Side-chain replacements in a minibinder against a YdhG-like protein

The starting design is an 85-residue helical minibinder that lays its third helix across strands and loops of a YdhG-like domain-containing protein. Its second helix and tail touch the edges of the site. All structures here are predictions, and every statement about binding is computed from them rather than measured.

Target sequence: MHRNGKRKTQSSMKTVDINGKKPEYSAVSYDETHRWQIEKLGIIRSLIKLAEPDVIEEIKWRRPNNPDGVIVWSLSGIICTGEIYKNHLRITFHRGAFIDDPDRLFNSGTEGRTFRAIVVKEEDRINEPAFINLVRRAILLNSKKK

Starting binder: SDEELKKEVDKILEKMKNIYKKYKDKDPKKAIKKMWKLFDKAEEKYGKLGTKFAEDLLDQLEEQIFQYAILLRYMNGDYEYDFLQ

Co-folded model of the target and the binder:
């Protein structure tokens, strides 16, 4: 997909204690080592909001080996996470095995029990319409659980 | 009863925490495998009840495994440690 070259800084957010406080979220990283992952995460965030404006975004699971935590998108349960690694970005769907993926967006965890992921490298372009549809299917799955 | 089932969930979550602590540095695939075995036992025992409470319990256990899988991935680097099998 393309970009218009205009980027918008989100409102300031603060980190959330995992013990249940409502969060205001900030950008995950400010340094140059993760700039392209942050830019692609901005695109992912926008696509998730297009798929469903009521999705909740939180930063969770901060640890010493990952002090920035993990972005978690949820609506009636987890939809997916955003995970920044040194050389890639991973978007993981915890019930991905149960989501129809006709455009073959999932490229990691395909042998896994329930989790599926989209590994995004710097040179990759995000298939935006397919991603929006995948997110909508994940949300529908959460709403139909018995 | 729902109270007994809640206590069982807490026991399972504590077992998962202990598995994580024991294997996180040595054998993260084994940690996830053992956690899924706990889930399988819970699913066998409670999954056929068909109640919303039993389903919520199984969902809670699965989401906890998901969290541990992510934590283990971060601990063991950004290569080849795909615990989604």
């Amino acid at each position: 997909m393309h970009r218009n070259g205009k980027r918008k800084t989100q409102s300031s957010m603060k980190t959330v204690d995992i013990n249940g406080k409502k969060p205001e979220y900030s950008a995950v990283s400010y340094d140059e080592t993760h700039r392209w992952q942050i830019e692609k995460l901005g695109i992912i965030r926008s696509l998730i909001k297009l798929a469903e404006p009521d999705v909740i975004e939180e930063i969770k699971w901060r640890r010493p080996n990952n002090p920035d935590g993990v972005i978690v998108w949820s609506l009636s349960g987890i939809i997916c996470t955003g995970e920044i690694y040194k050389n890639h970005l991973r978007i993981t769907f915890h019930r991905g095995a149960f989501i129809d993926d006709p455009d073959r967006l999932f490229n990691s965890g395909t042998e896994g029990r329930t989790f599926r992921a989209i590994v995004v490298k710097e040179e990759d372009r995000i298939n935006e319409p397919a991603f929006i549809n995948l997110v909508r299917r994940a949300i529908l799955l959460n709403s139909k659980k018995k | 009863s729902d109270e007994e089932l809640k206590k069982e969930v807490d026991k399972i979550l504590e077992k998962m925490k202990n598995i994580y602590k024991k294997y996180k540095d040595k054998d993260p695939k084994k940690a996830i495998k053992k956690m899924w075995k706990l889930f399988d036992k819970a699913e066998e025992k409670y999954g056929k009840l068909g109640t919303k409470f039993a389903e919520d319990l199984l969902d809670q256990l699965e989401e906890q495994i998901f969290q541990y899988a992510i934590l283990l991935r971060y601990m063991n680097g950004d290569y080849e440690y795909d615990f989604l099998q």

In the middle of the interface, binder F66 sits among target W61, I78, T81, T92, H94 and F115. Binder I65 and W36 also meet F115, while I70 and Y74 continue along the strands. Salt bridges link binder D40, D59, E62 and R73 to target R113, K145, R95 and E83, respectively. Each variant is compared with the parent sequence, meaning the best design up to that point.

With F66E, in helix 3, computed binding goes down. The glutamate hydrogen-bonds to target H94 and still meets F115, but gives up W61, I78, T81 and T92. Neighbouring binder I65 also loses target F115. A polar contact probably cannot repay the cost of putting a charge in this largely hydrophobic patch.

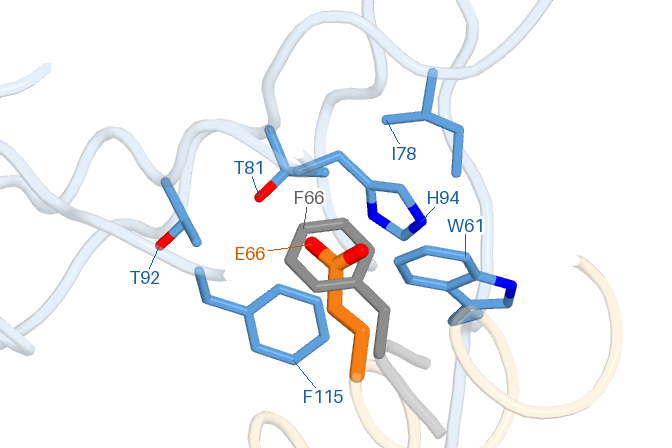
F66E among target W61, I78, H94 and F115, with the old side chain gray, the new one orange and target residues blue. In every panel, a dashed line is a polar contact in that particular model; only those that persist from model to model count as bonds in the text.

F39L with L71K gives a much poorer predicted binder. In helix 2, F39 only grazes target R113, and leucine holds no lasting contact. In helix 3, L71 rests against target R63, so lysine puts one positive charge beside another. The pose moves, and binder I65, F66 and I70 each lose contact with part of the site. Repulsion is a plausible cause, though neither replacement is tested alone.

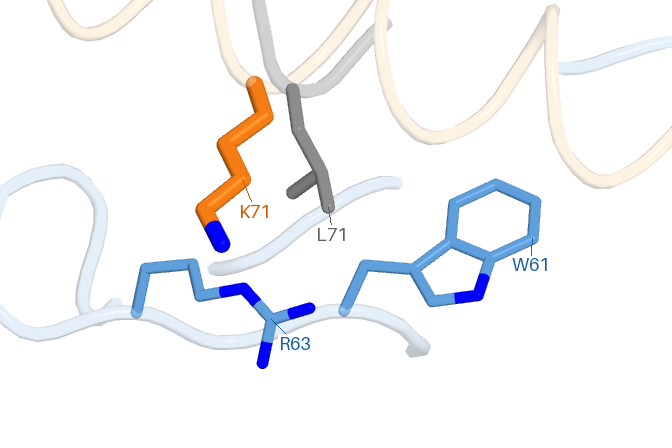
L71K beside target W61 and R63.

F66M leaves computed binding about where it was. Methionine keeps target T81, T92, H94 and F115 but lets go of W61 and I78. Binder E63 now reaches W61 and Q67 hydrogen-bonds to target R63, while binder I70 and Y74 lose some packing. A flexible hydrophobic chain seems an adequate substitute for the ring, and the parent sequence stays.

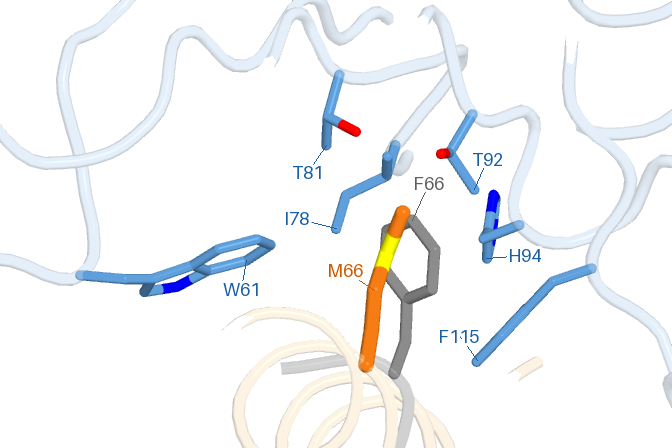
F66M with target W61, I78, T81, T92, H94 and F115.

The I65V variant is predicted to bind far worse. Isoleucine reaches from helix 3 to target F115, and valine, one carbon smaller, falls short. Binder I70 also loses target T81, and binder Y74 loses its hydrogen bond to the backbone of target I84. This small contact may help seat the whole helix.

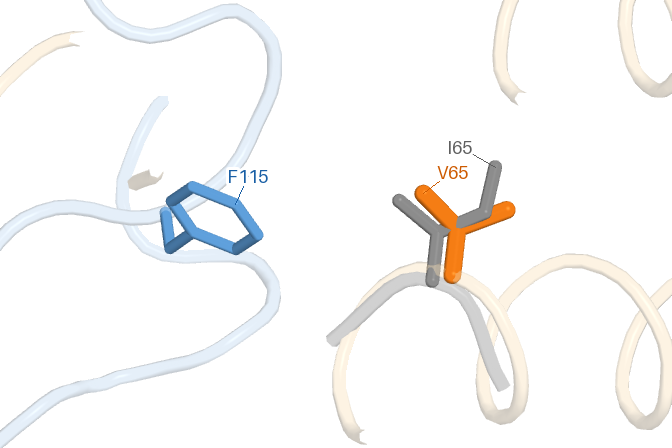
I65V next to target F115.

When R73Q is combined with L84F, computed binding drops sharply, and the complex cannot be placed reliably. In the parent sequence, R73 forms a salt bridge with target E83, hydrogen-bonds to target Y85 and lies against R90. Tail residue L84 only brushes the target loop around R113. Losing the arginine's charge is the likelier problem, but the pair and the uncertain pose leave that open.

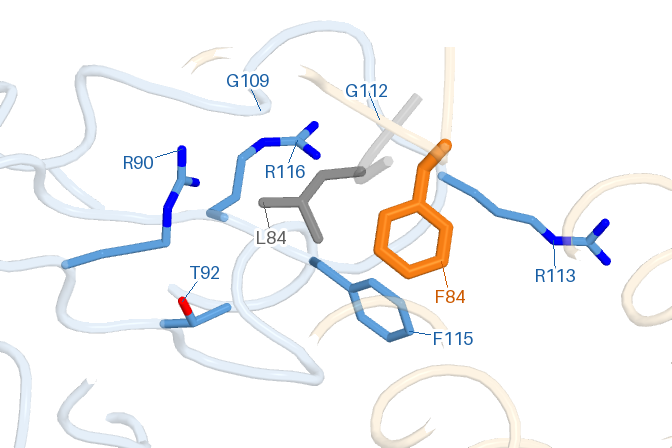
L84F near target G112, R113 and F115, with the variant laid onto the earlier design's pose.

F66Y together with Q85K is also predicted to bind much worse. Tyrosine retains only target H94 and F115, and binder E63, I65 and I70 lose packing around it. At the binder's last position, lysine skims the target's R113 loop much as glutamine does. The added hydroxyl may fit poorly in the central patch, although the extra positive charge could contribute.

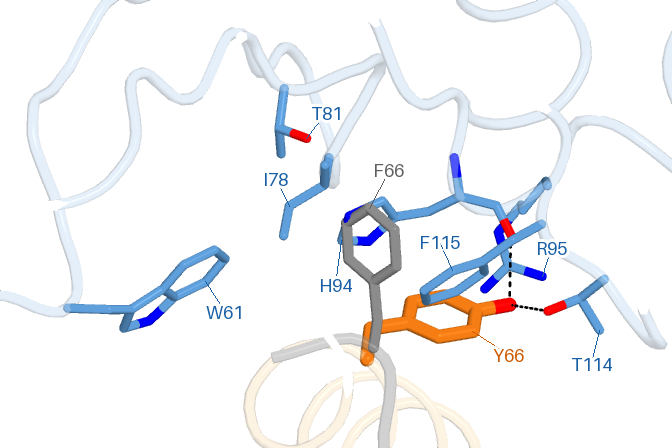
F66Y among target W61, I78, T81, H94 and F115.

Y79P, in the loop after helix 3, makes a better predicted binder. The tyrosine has no persistent partner, whereas proline lies against target H88 and its backbone hydrogen-bonds to target R90. Binder Q85 also gains a backbone hydrogen bond with target R113. Proline restricts the backbone, which may settle the tail against the target. This variant becomes the parent sequence.

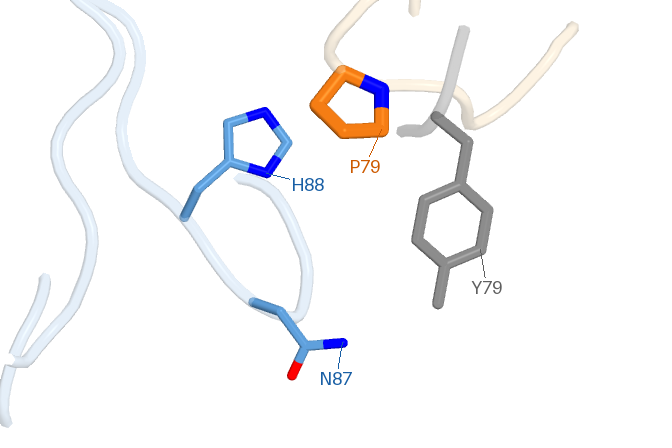
Y79P near target N87 and H88.

Replacing E62 and Q67 as E62R and Q67L lowers computed binding. The salt bridge from E62 to target R95 disappears, and the binder adopts another pose in which arginine pairs with target E83. Position 67 leaves target W61 and only grazes R113. Reversing the charge opposite R95 plausibly disfavors the original placement, but the two effects cannot be separated.

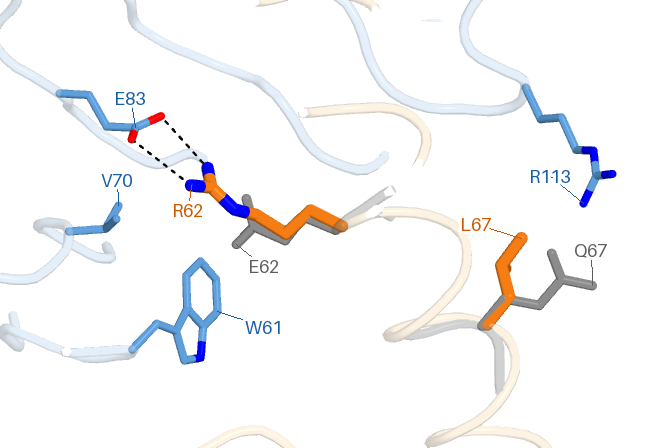
E62R and Q67L with target W61, V70, E83 and R113, the old binder laid onto the new pose.

D82F yields a poorer predicted binder. In the current parent sequence, this tail aspartate lies only loosely against target S108 and G109. Phenylalanine finds no stable partner, and the backbone bond from binder Q85 to target R113 goes. The ring may disturb the tail without finding anywhere to bury itself.

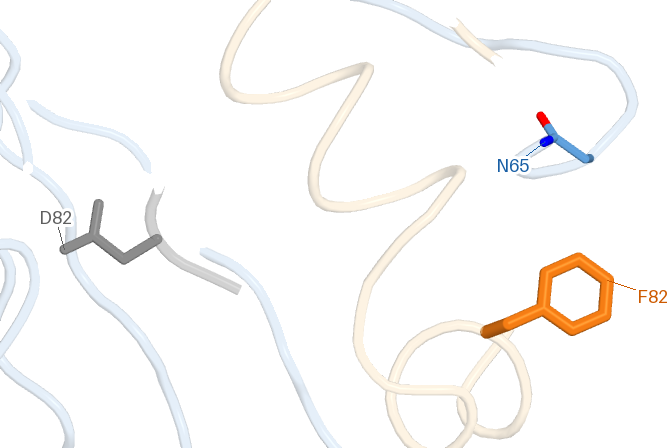
D82F with target N65, the old binder laid onto the new pose.

Computed binding also falls with E62S. Serine hydrogen-bonds to target H94 but cannot replace the salt bridge to R95, and binder Q85 again loses its backbone bond. As a single replacement, this is more direct evidence that an acid suits position 62.

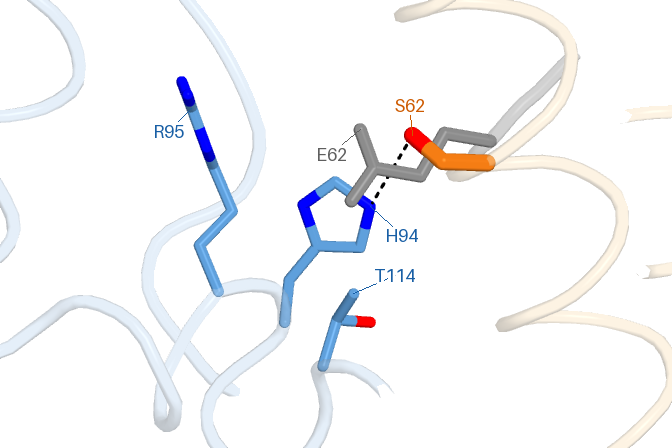
E62S beside target H94, R95 and T114.

The pair D40Y and P79I is predicted to bind far worse. In helix 2, tyrosine still leans on target R113 but cannot form the aspartate's salt bridge. Isoleucine makes only glancing contact with target Y85 and H88 and lacks proline's backbone bond to R90. The pose shifts, and either loss could be responsible.

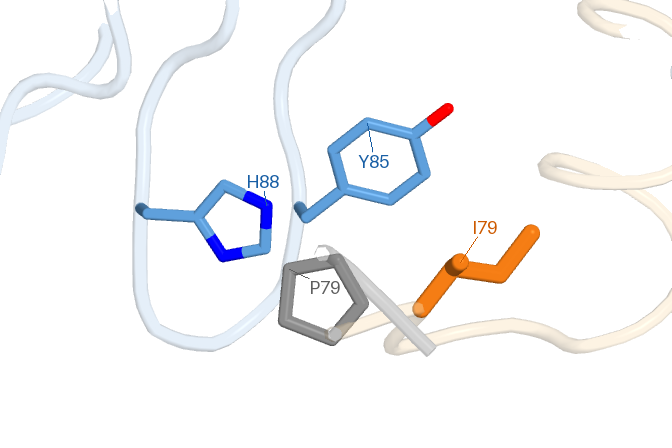
P79I near target Y85 and H88.

For D59E with L84F, computed binding goes down. In this parent sequence, D59 forms salt bridges with target R95, K145 and K146, and binder L84 rests on target F115. Glutamate keeps the charge yet loses those bridges, and phenylalanine loses F115. Fit seems to matter even when the chemistry is similar, though the blame cannot be divided.

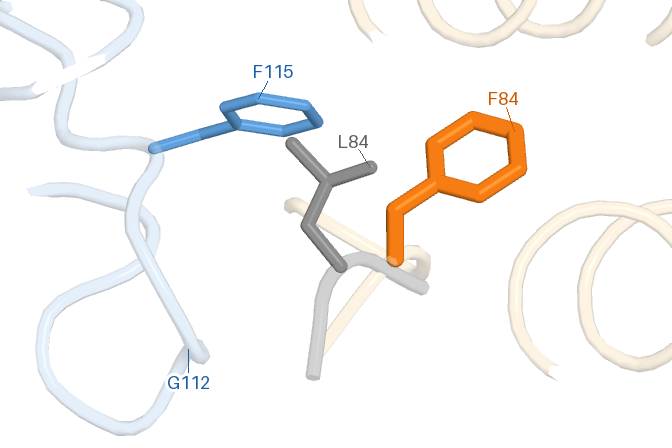
L84F near target G112 and F115.

E63A plus Y74R, both in helix 3, is a poorer predicted binder. Alanine gives up the glutamate's contact with target I78. Arginine still lies along target N66 and Y85, but loses the tyrosine's contacts with V70 and E83 and its hydrogen bond to the I84 backbone. Both replacements thin the interface, which probably explains the decline.

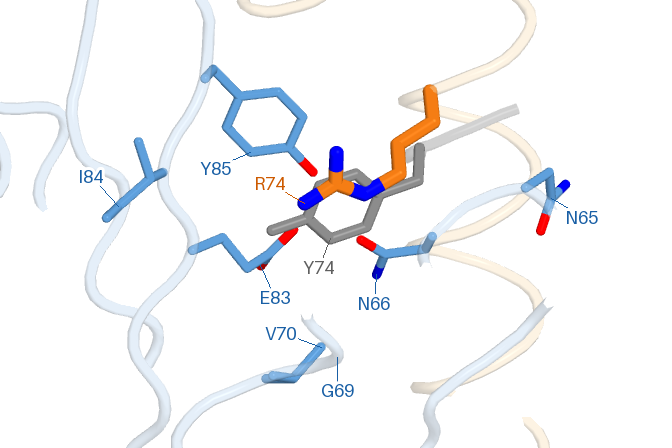
Y74R among target N66, V70, E83, I84 and Y85.

R73Y on its own sends computed binding steeply down. Tyrosine keeps none of the arginine's contacts with target E83, Y85 and R90. The binder moves, and its I70 and Y74 also come away from E83. Arginine appears to anchor this end of helix 3 despite the nearby positive charge of R90.

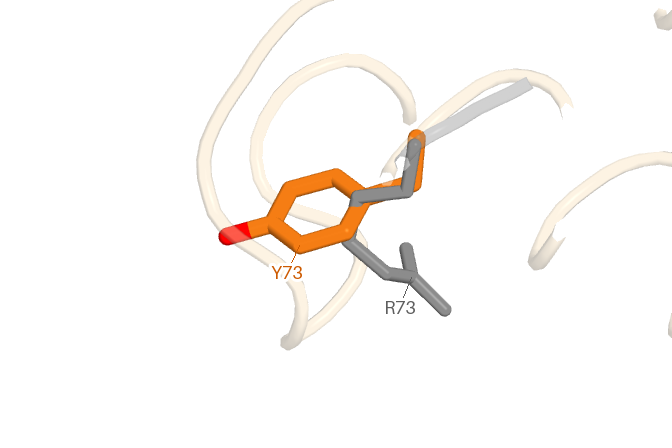
R73Y, with the old binder laid onto the new pose and no target residue near enough to draw.

F66L with Q67K is predicted to bind better and becomes the parent sequence. Leucine keeps target W61, I78, H94 and F115 while releasing T81 and T92, and lysine lies against W61 as glutamine does. Binder I70 gains target V70. A smaller hydrophobic residue may let the helix settle differently, and lysine can interact favorably with a tryptophan ring, but neither replacement can take the credit alone.

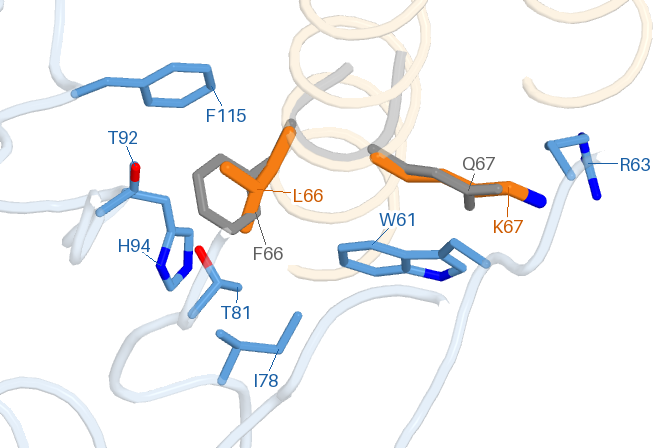
F66L and Q67K with target W61, R63, I78, H94 and F115.

W36Y with P79Y makes no appreciable difference to computed binding, so neither is kept. At position 36, tyrosine retains target R113 but loses F115. The restored Y79 meets target Y85 instead of H88, and binder D82 gains target G109. These changes may offset one another, and proline is evidently not indispensable in this setting.

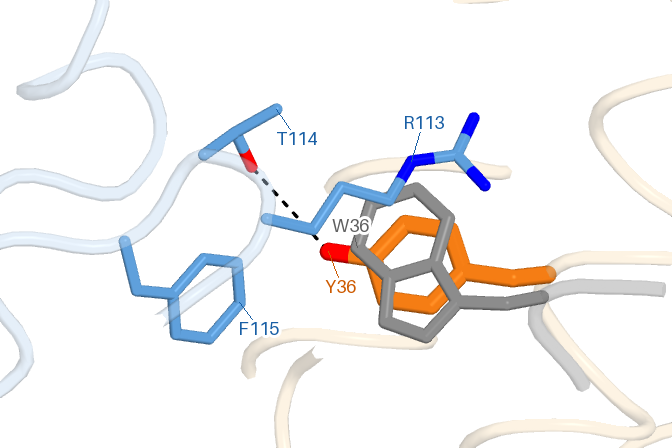
W36Y beside target R113, T114 and F115.

The best design overall carries F66L, Q67K and Y79P. It is predicted to bind far better than the start, and its modelled interface is a confident one.

Final binder: SDEELKKEVDKILEKMKNIYKKYKDKDPKKAIKKMWKLFDKAEEKYGKLGTKFAEDLLDQLEEQILKYAILLRYMNGDPEYDFLQ

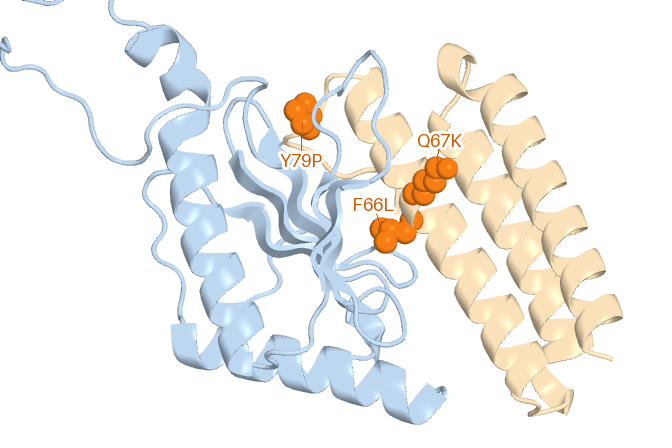
The final complex, with the target pale blue, the binder pale orange and the side chains that differ from the start as orange spheres.

For this target, the predictions favor a hydrophobic centre on helix 3. Binder position 65 needs isoleucine's reach to target F115. Position 66 accepts phenylalanine, methionine or, alongside K67, leucine, while the variants with glutamate or tyrosine there fare worse. Binder I70 and Y74 extend this surface along the target's strands.

Around that centre, the predictions favor arginine at binder position 73 facing target E83, glutamate at 62 facing target R95, and proline at 79 against target H88, although tyrosine can serve there alongside Y36. Keeping binder D40, D59, E63, L71 and Y74 looks prudent, with the caveat that each is replaced only as part of a pair. The changes to avoid are shortening I65, removing the charges at 62 or 73, putting phenylalanine at 82 and, less certainly, adding phenylalanine at 84 or a positive charge at 71 beside target R63.